# Greasy patches and acids: a nanobody loop on a C39 peptidase domain

How does a binding loop cover a surface that is oily in one spot and negatively charged in the next? Oily side chains want to be buried against other oily side chains. Acids want a hydrogen bond or a positive charge, and they pay a price if they are buried without one. Here the two kinds sit side by side, so each position on the loop has to suit its own small neighborhood.

The target is a Peptidase C39 domain-containing protein from an Oscillospiraceae bacterium, and the sequence shown may be one domain of it. The binder is a nanobody, a single antibody domain. All structures and binding outcomes here are computed, not measured at the bench.

Target sequence: MLKDNIKHKYESNPLACGQAVLCMLSGLGFNEIFELVGTERETTLKDMFSAFDALNIGFEKTRQEASDKCDLPDVALLSLETPKCWHWSLYFKGKFYDPEYGVSDDFPPSARRFFWKLY

Starting nanobody: QVQLVESGGSLVQPGGSLRLSCAASGRTFIIDTMGWFRQAPGKEREFVAAINWKSGSTNYADSAKGRFTLSRDNTKNTVYLQMNSLKPDDTAVYYCAARNVNLTSFNEALFQYWGQGTQVTVSS

Predicted structure:
Amino acid sequence: MLKDNIKHKYESNPLACGQAVLCMLSGLGFNEIFELVGTERETTLKDMFSAFDALNIGFEKTRQEASDKCDLPDVALLSLETPKCWHWSLYFKGKFYDPEYGVSDDFPPSARRFFWKLY
Amino acid sequence: QVQLVESGGSLVQPGGSLRLSCAASGRTFIIDTMGWFRQAPGKEREFVAAINWKSGSTNYADSAKGRFTLSRDNTKNTVYLQMNSLKPDDTAVYYCAARNVNLTSFNEALFQYWGQGTQVTVSS
Repeated sequence: MLKDNIKHKYESNPLACGQAVLCMLSGLGFNEIFELVGTERETTLKDMFSAFDALNIGFEKTRQEASDKCDLPDVALLSLETPKCWHWSLYFKGKFYDPEYGVSDDFPPSARRFFWKLY
Repeated sequence: QVQLVESGGSLVQPGGSLRLSCAASGRTFIIDTMGWFRQAPGKEREFVAAINWKSGSTNYADSAKGRFTLSRDNTKNTVYLQMNSLKPDDTAVYYCAARNVNLTSFNEALFQYWGQGTQVTVSS
């Protein structure tokens, strides 16, 4: 189940953006999340969905694309094409909680922005 | 899915004993770990004990070691928590919980299935 509030978490290494999103959503630490997902490296979409199931987080499997903030649901898993790479990020109740760029009211620097609704 | 039903909660005097039961039903073949959490008034829910269904390995919170024993009935999908030397601090709602993954942590966020709870009160 989604919490009412979350605390931001930076990725512990450049490959752990997905795990950072899971830490923020669950309140668990990286050691627990690494064990849950079975890797300390980049997570796939399948890894993220499996983790959501294990954490009792609801999600829609349909990928959607956002042009701006108003396209987003209350909570979304984001896949962002940033200047450095594609990485996982999180939109939570009006704010962007990015594992690399921190917390902001606006999208991190990104050219393409895909999302999946969480609930 | 998996449904969990606790029973056995009661009022007992300090130093007394009580046995809680939790029966699992539904798709019980997916269960990896079953156990107990408790929540005292005004406190966060805390881990008490768990048993891995395949290995039989048990884990206990420090507050439970030496006083509580978790066991299972291999012919039923049921676990038992035997609680001895009960103290007023053991007063809480006791929740049965289960999960379908084998993990070293017993954080409550890792458990998908929960009972409705059974009240244990230790009072003179």

Numbering runs sequentially along each chain, not by an antibody scheme. On the target, L28, L36, A54 and L55 supply the grease, E32, E35 and D53 supply the acid, and S26, S50 and N56 are polar but uncharged. The nanobody's modelled contacts all come from its third loop, CDR3. We change that nanobody one mutant at a time, always starting from the working design, meaning the best so far.

## The CDR3 tip and its neighbors, over L28, E32 and E35

We begin at the tip of CDR3 with N107->F. In the starting design, binder N107 rests against target L28, a polar amide on an oily leucine. N107->F on the binder: predicted binding is up vs. the working design, so F107 is carried forward. The phenylalanine still covers L28 and now reaches E32 as well. The likely reason is that a large aromatic ring suits a leucine better than an amide does.

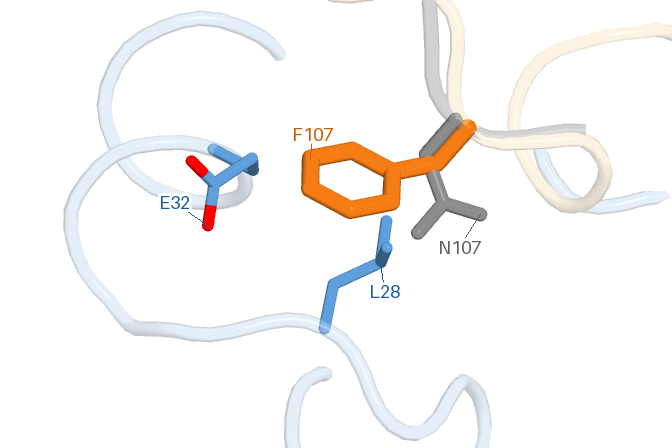
Close-up of N107->F with target residues L28 and E32; the old side chain is gray, the new one orange and the target blue. Only one of the repeated predictions is pictured each time, with dashes for its possible hydrogen bonds; the text goes by what most predictions agree on, which may be fewer bonds.

Now T104->N, a few residues back. Binder T104 contacts target E35 closely, hydrogen-bonding to it through both its backbone and its side chain. The mutation is evaluated for its effect on binding to the target, and the computed call is strongly unfavorable. F107 with T104 remains the working design. The model no longer settles on a trustworthy arrangement, so there are no new contacts to read. Asparagine is polar too, but it is bulkier and has no hydroxyl, which may be what E35 misses.

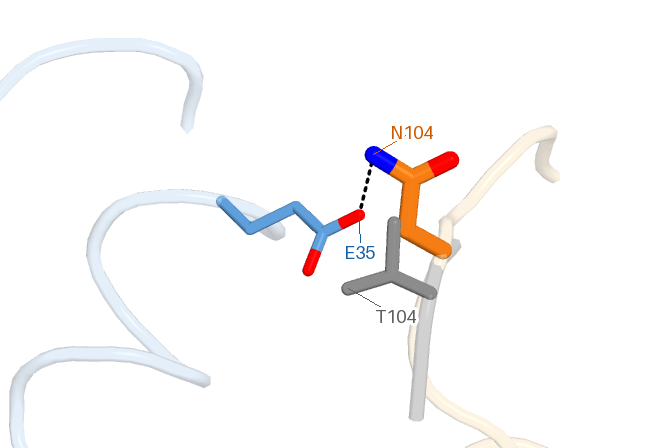
Close-up of T104->N with target residue E35.

The next mutant carries two mutations, S105->A and F107->D. Binder S105 only grazes target E32 and E35, while F107 covers L28 and E32. It is the double mutant whose binding to the target is assessed here, and that binding is predicted to be weaker than that of the working design, which stays. A105 grazes the same two acids. D107 still touches L28 but sits near E32, and L110 picks up a contact with L36. Two negative charges close together probably hurt, though the pair doesn't isolate either mutation.

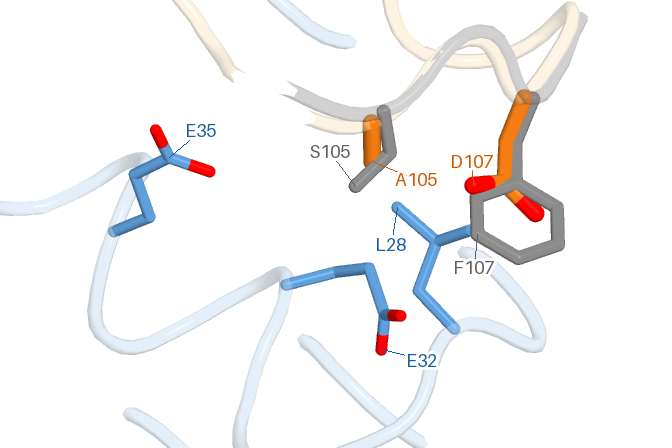
Close-up of S105->A and F107->D with target residues L28, E32 and E35.

## CDR1, and the middle of CDR3

We move to the first loop for D32->H with T33->V. Neither binder residue has a steady contact with the target beforehand. D32->H plus T33->V on the binder: predicted binding is far down vs. the working design, and neither mutation is kept. The model finds no arrangement it trusts. With no contacts before and none readable after, the interface doesn't explain this result.

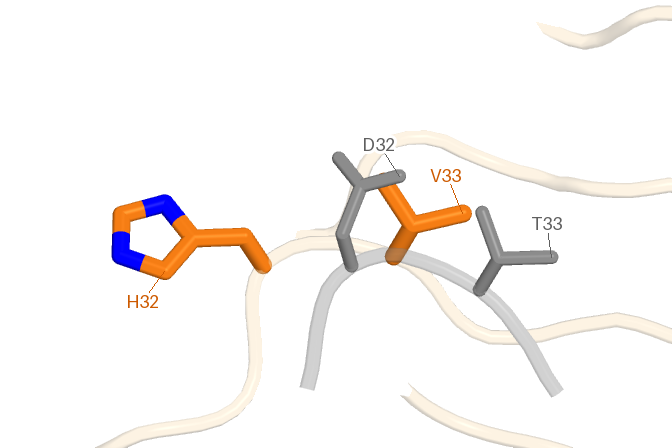
Close-up of D32->H and T33->V, where no target residue is close enough to be drawn.

Back in CDR3 we try S105->T alone, adding one methyl group to a serine that just brushes target E32 and E35. This mutation is evaluated for its effect on binding to the target, and the predicted call is heavily unfavorable. S105 stays. Again no reliable pose emerges. Since the hydroxyl is still there, the added bulk is the natural suspect, but that is only an inference.

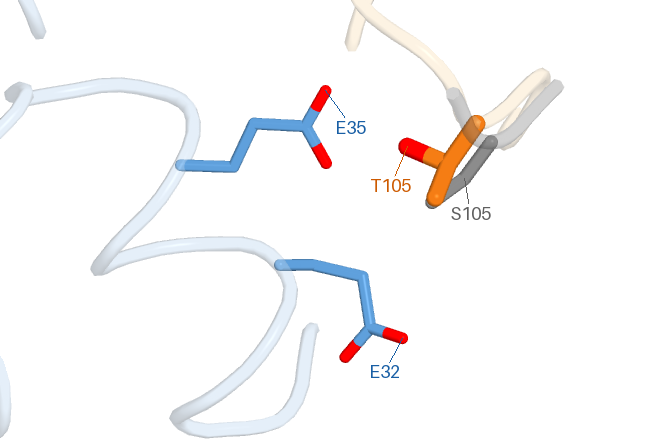
Close-up of S105->T with target residues E32 and E35.

Now F107->N together with A109->V. The first restores the original asparagine over target L28, giving up the ring that also reaches E32. The second enlarges A109, which also rests on L28. It is this double mutant whose binding to the target is assessed, and that binding is predicted to be on par with that of the working design, which we keep. N107 and V109 both touch L28, and S105 now hydrogen-bonds to E32. Those gains may offset the lost ring, but the pair can't tell us which one matters.

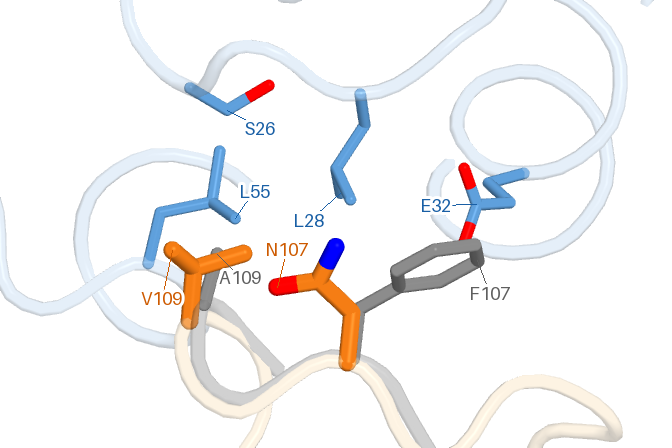
Close-up of F107->N and A109->V with target residues S26, L28, E32 and L55.

## L36 and the two ends of CDR3

Next comes L103->Q. Binder L103 lies against target E35 and L36, an oily side chain with an oily partner and an acid beside it. L103->Q on the binder: predicted binding is far down vs. the working design, so L103 stays. No dependable pose is left to inspect. Glutamine is similar in length but polar, and it probably gives L36 a poorer partner.

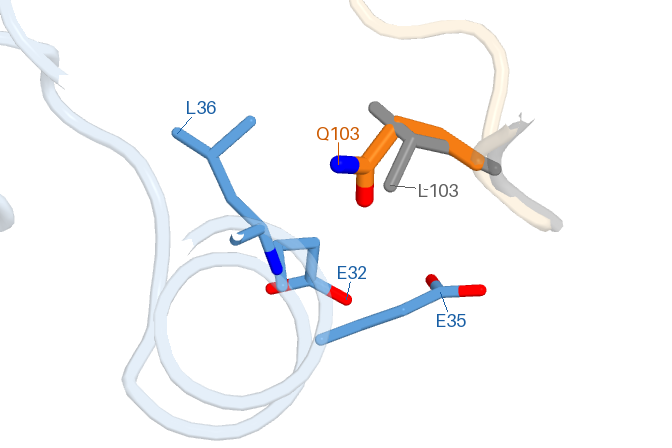
Close-up of L103->Q, laid onto the earlier design's pose, with target residues E32, E35 and L36.

Then D32->H returns, this time with V101->K. Binder D32 has no steady contact, and V101 makes only slight contact with target L36. The pair is evaluated for its effect on binding to the target, and the computed call is neutral. The working design is unchanged. H32 still finds no steady partner, while K101 now lies along L36 and A54. Those contacts are all with nonpolar residues, so the lysine's charge seems to go unanswered.

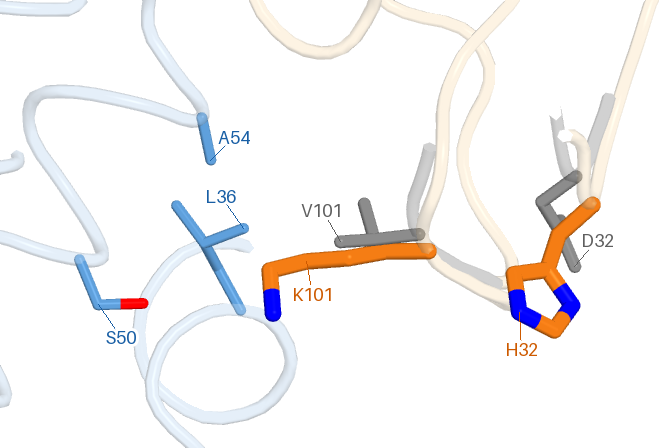
Close-up of V101->K and D32->H with target residues L36, S50 and A54.

Two neighbors change next, A109->S and L110->G. In the working design both binder residues cover target L28. It is the A109->S, L110->G mutant whose binding to the target is assessed here, and that binding is predicted to be far weaker than that of the working design. Neither mutation is kept, and the model offers no credible pose. Together they remove oily surface facing L28, a plausible cause, though we can't divide the blame.

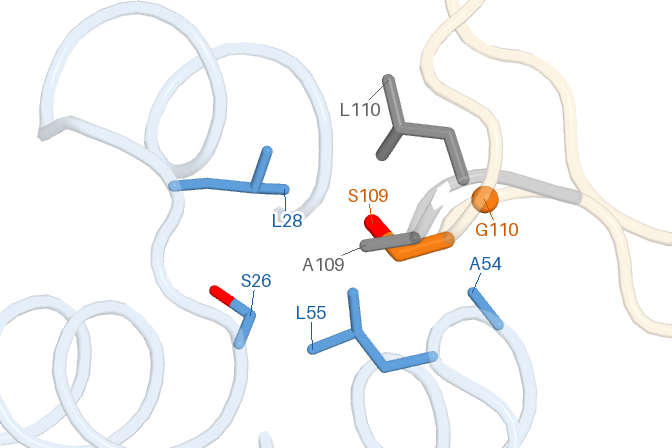
Close-up of A109->S and L110->G with target residues S26, L28, A54 and L55.

## Basic side chains beside E32 and E35

With acids this close, a positive charge is a tempting idea. Consider S105->K with F107->T: the serine skims target E32 and E35, and the phenylalanine covers L28 and E32. S105->K plus F107->T on the binder: predicted binding is far down vs. the working design, which stands. The pose is lost, so we never see whether the lysine meets an acid. The mutant adds bulk at 105 and removes the ring at 107, and either could contribute.

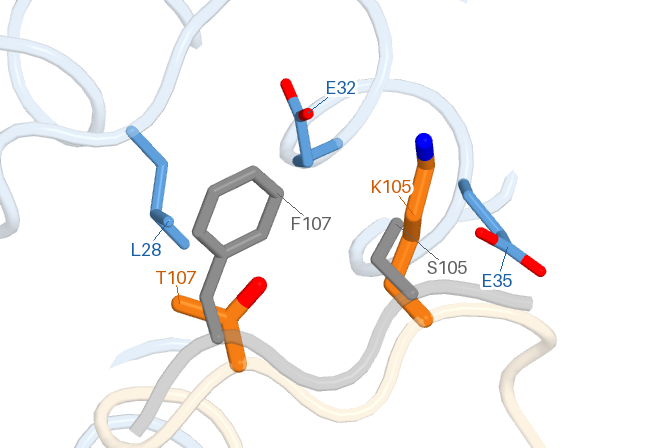
Close-up of S105->K and F107->T with target residues L28, E32 and E35.

The same idea moves over with L103->R and T104->K. Binder L103 touches target E35 and L36, and T104 holds E35 through its hydrogen bonds. The pair is evaluated for its effect on binding to the target, and the predicted call is severely unfavorable. Both original residues stay. Without a confident model, any attraction between opposite charges remains unseen. The swap gives up the leucine and the hydroxyl at once, which may cost more than charge returns.

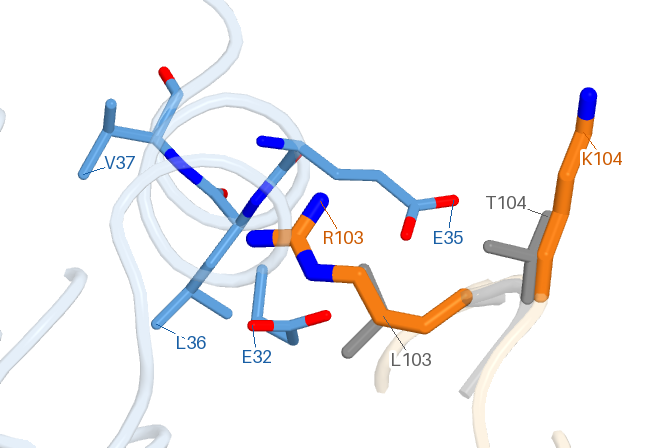
Close-up of L103->R and T104->K, laid onto the earlier design's pose, with target residues E32, E35, L36 and V37.

Position 103 comes up again by itself as L103->N, with the same leucine against E35 and L36. It is the L103->N mutant whose binding to the target is assessed here, and that binding is predicted to be far weaker than that of the working design. L103 remains. No believable pose comes out. Asparagine is shorter than leucine and polar, so a loss of oily contact with L36 is again the simplest inference.

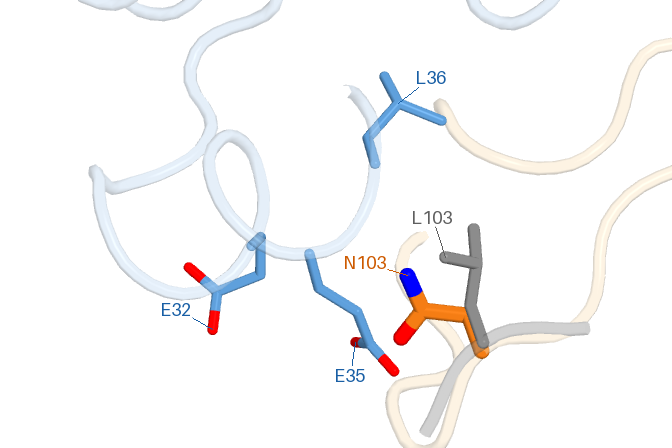
Close-up of L103->N, laid onto the earlier design's pose, with target residues E32, E35 and L36.

## From A54 back to E35

At the far end of CDR3, Q112->M is paired with S105->T. Binder Q112 hydrogen-bonds to the backbone of target A54 and rests against that residue, while S105 grazes E32 and E35. S105->T plus Q112->M on the binder: predicted binding is far down vs. the working design, and both mutations are dropped. There is no solid pose to read. Methionine can't replace glutamine's side-chain hydrogen bond, but S105->T alone already gives a result this poor, so Q112->M stays unjudged.

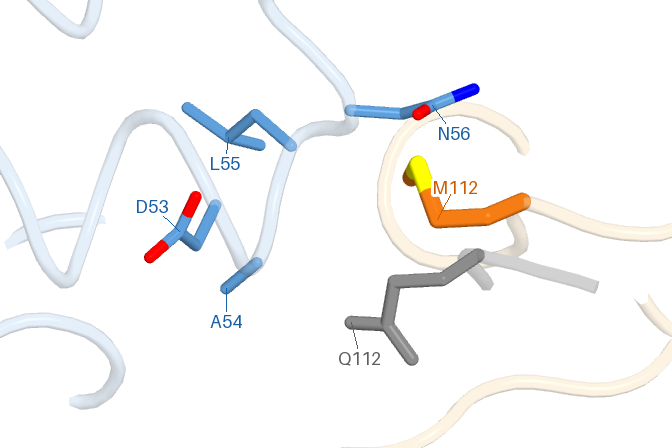
Close-up of Q112->M with target residues D53, A54, L55 and N56.

Then T104->V joins S105->R. Valine is close to threonine in size but has no hydroxyl to offer target E35, and arginine brings a long, charged chain to a spot that barely meets E32 and E35. The pair is evaluated for its effect on binding to the target, and the computed call is strongly unfavorable. T104 and S105 stay. The pose is again unreliable. The missing hydroxyl and the added bulk are both candidates, and this mutant can't separate them.

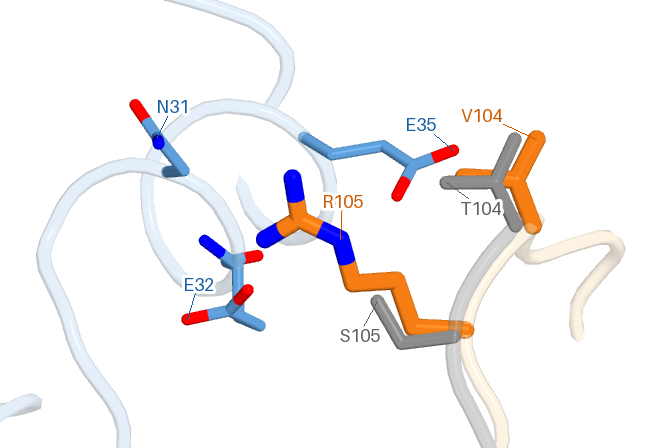
Close-up of T104->V and S105->R, laid onto the earlier design's pose, with target residues N31, E32 and E35.

T104->H tests the position alone, replacing the threonine that hydrogen-bonds to E35 with a ring that can also hydrogen-bond. It is the T104->H mutant whose binding to the target is assessed here, and that binding is predicted to be far weaker than that of the working design. Threonine stays, and the model has no firm arrangement for the histidine. Hydrogen-bonding ability alone doesn't seem to be enough, and the ring's size may be the obstacle.

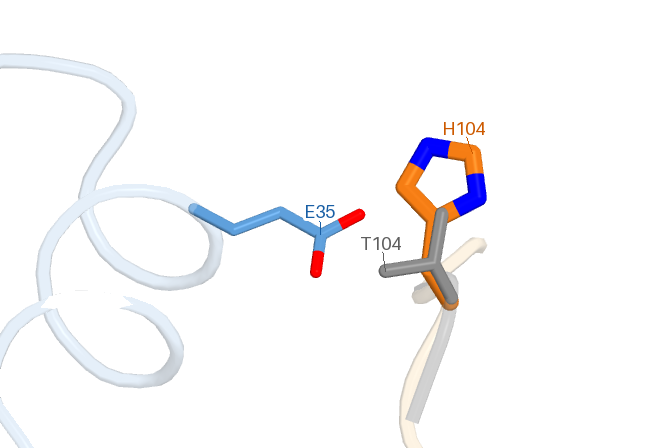
Close-up of T104->H, laid onto the earlier design's pose, with target residue E35.

## L28 at one end, S50 and D53 at the other

Return to the tip for F107->Y, which adds one hydroxyl to the ring over target L28 and E32. F107->Y on the binder: predicted binding is down vs. the working design, so phenylalanine stays. Y107 touches the same two residues. The listed contacts therefore don't explain the drop.

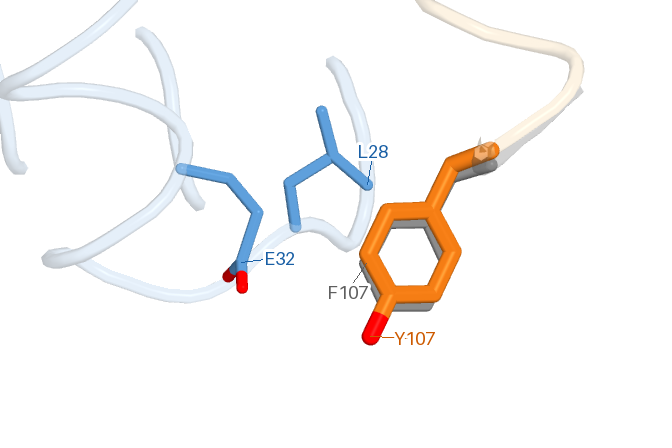
Close-up of F107->Y with target residues L28 and E32.

Now V101->R with T104->S. Binder V101 barely meets target L36, and T104 has its hydrogen bonds and close contact with E35. The pair is evaluated for its effect on binding to the target, and the predicted call is favorable. Both mutations are carried forward. R101 forms a salt bridge with D53, hydrogen-bonds to the side chain and backbone of S50, and lies against A54. S104 keeps both hydrogen bonds to E35 but loses the closer packing. Q112 shifts its hydrogen bonds from the backbone of A54 to the backbone and side chain of D53. The new salt bridge is the likeliest source of the gain, though R101 is never tried without S104.

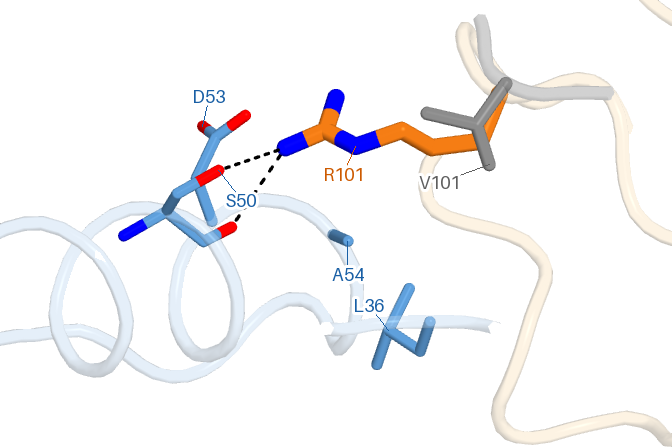
Close-up of V101->R with target residues L36, S50, D53 and A54.

That mutant is the best design overall. It differs from the start by V101->R, T104->S and N107->F, and it is predicted to bind far better, with moderate confidence in the modelled interface.

Final nanobody: QVQLVESGGSLVQPGGSLRLSCAASGRTFIIDTMGWFRQAPGKEREFVAAINWKSGSTNYADSAKGRFTLSRDNTKNTVYLQMNSLKPDDTAVYYCAARNRNLSSFFEALFQYWGQGTQVTVSS

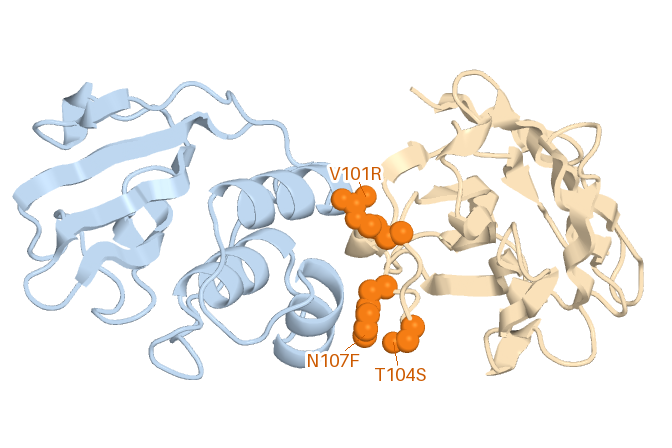
The whole final complex, target pale blue and binder pale orange, with the side chains that differ from the start as orange spheres.

## What this target wants from a binder

The predictions favor a CDR3 that matches each neighborhood in turn. Over target L28, they favor an oily surface. At binder position 107 phenylalanine does better than asparagine, and even tyrosine costs something. Aspartate there looks risky beside E32. A109 and L110 share the job, and trimming both together is predicted to be very costly. A109->V is tolerated alongside F107->N but is never tested alone.

Against L36, position 103 favors leucine. Glutamine and asparagine each fail alone, and arginine fails in company with T104->K.

Facing E35, position 104 favors a small side chain with a hydroxyl. Threonine works, and serine is accepted alongside V101->R. Asparagine and histidine fail alone, while valine and lysine fail in pairs. Next door, S105 is best left as it is: even threonine is predicted to be very damaging, and no replacement tried there, alone or paired, improves on serine.

Near S50 and D53, position 101 appears to reward arginine, which finds an acid to pair with. Lysine, tested with D32->H, touches L36 and A54 but gains nothing. Q112 supplies useful hydrogen bonds in the models, yet its own importance is never isolated. In CDR1, D32->H is neutral beside V101->K, which casts some suspicion on T33->V in the poor pair, without proving it.

The broader lesson is about placement. A positive charge is not favored simply because acids are nearby. The predictions favor it where it can reach an acid without displacing a leucine or a small hydroxyl that is already doing its job.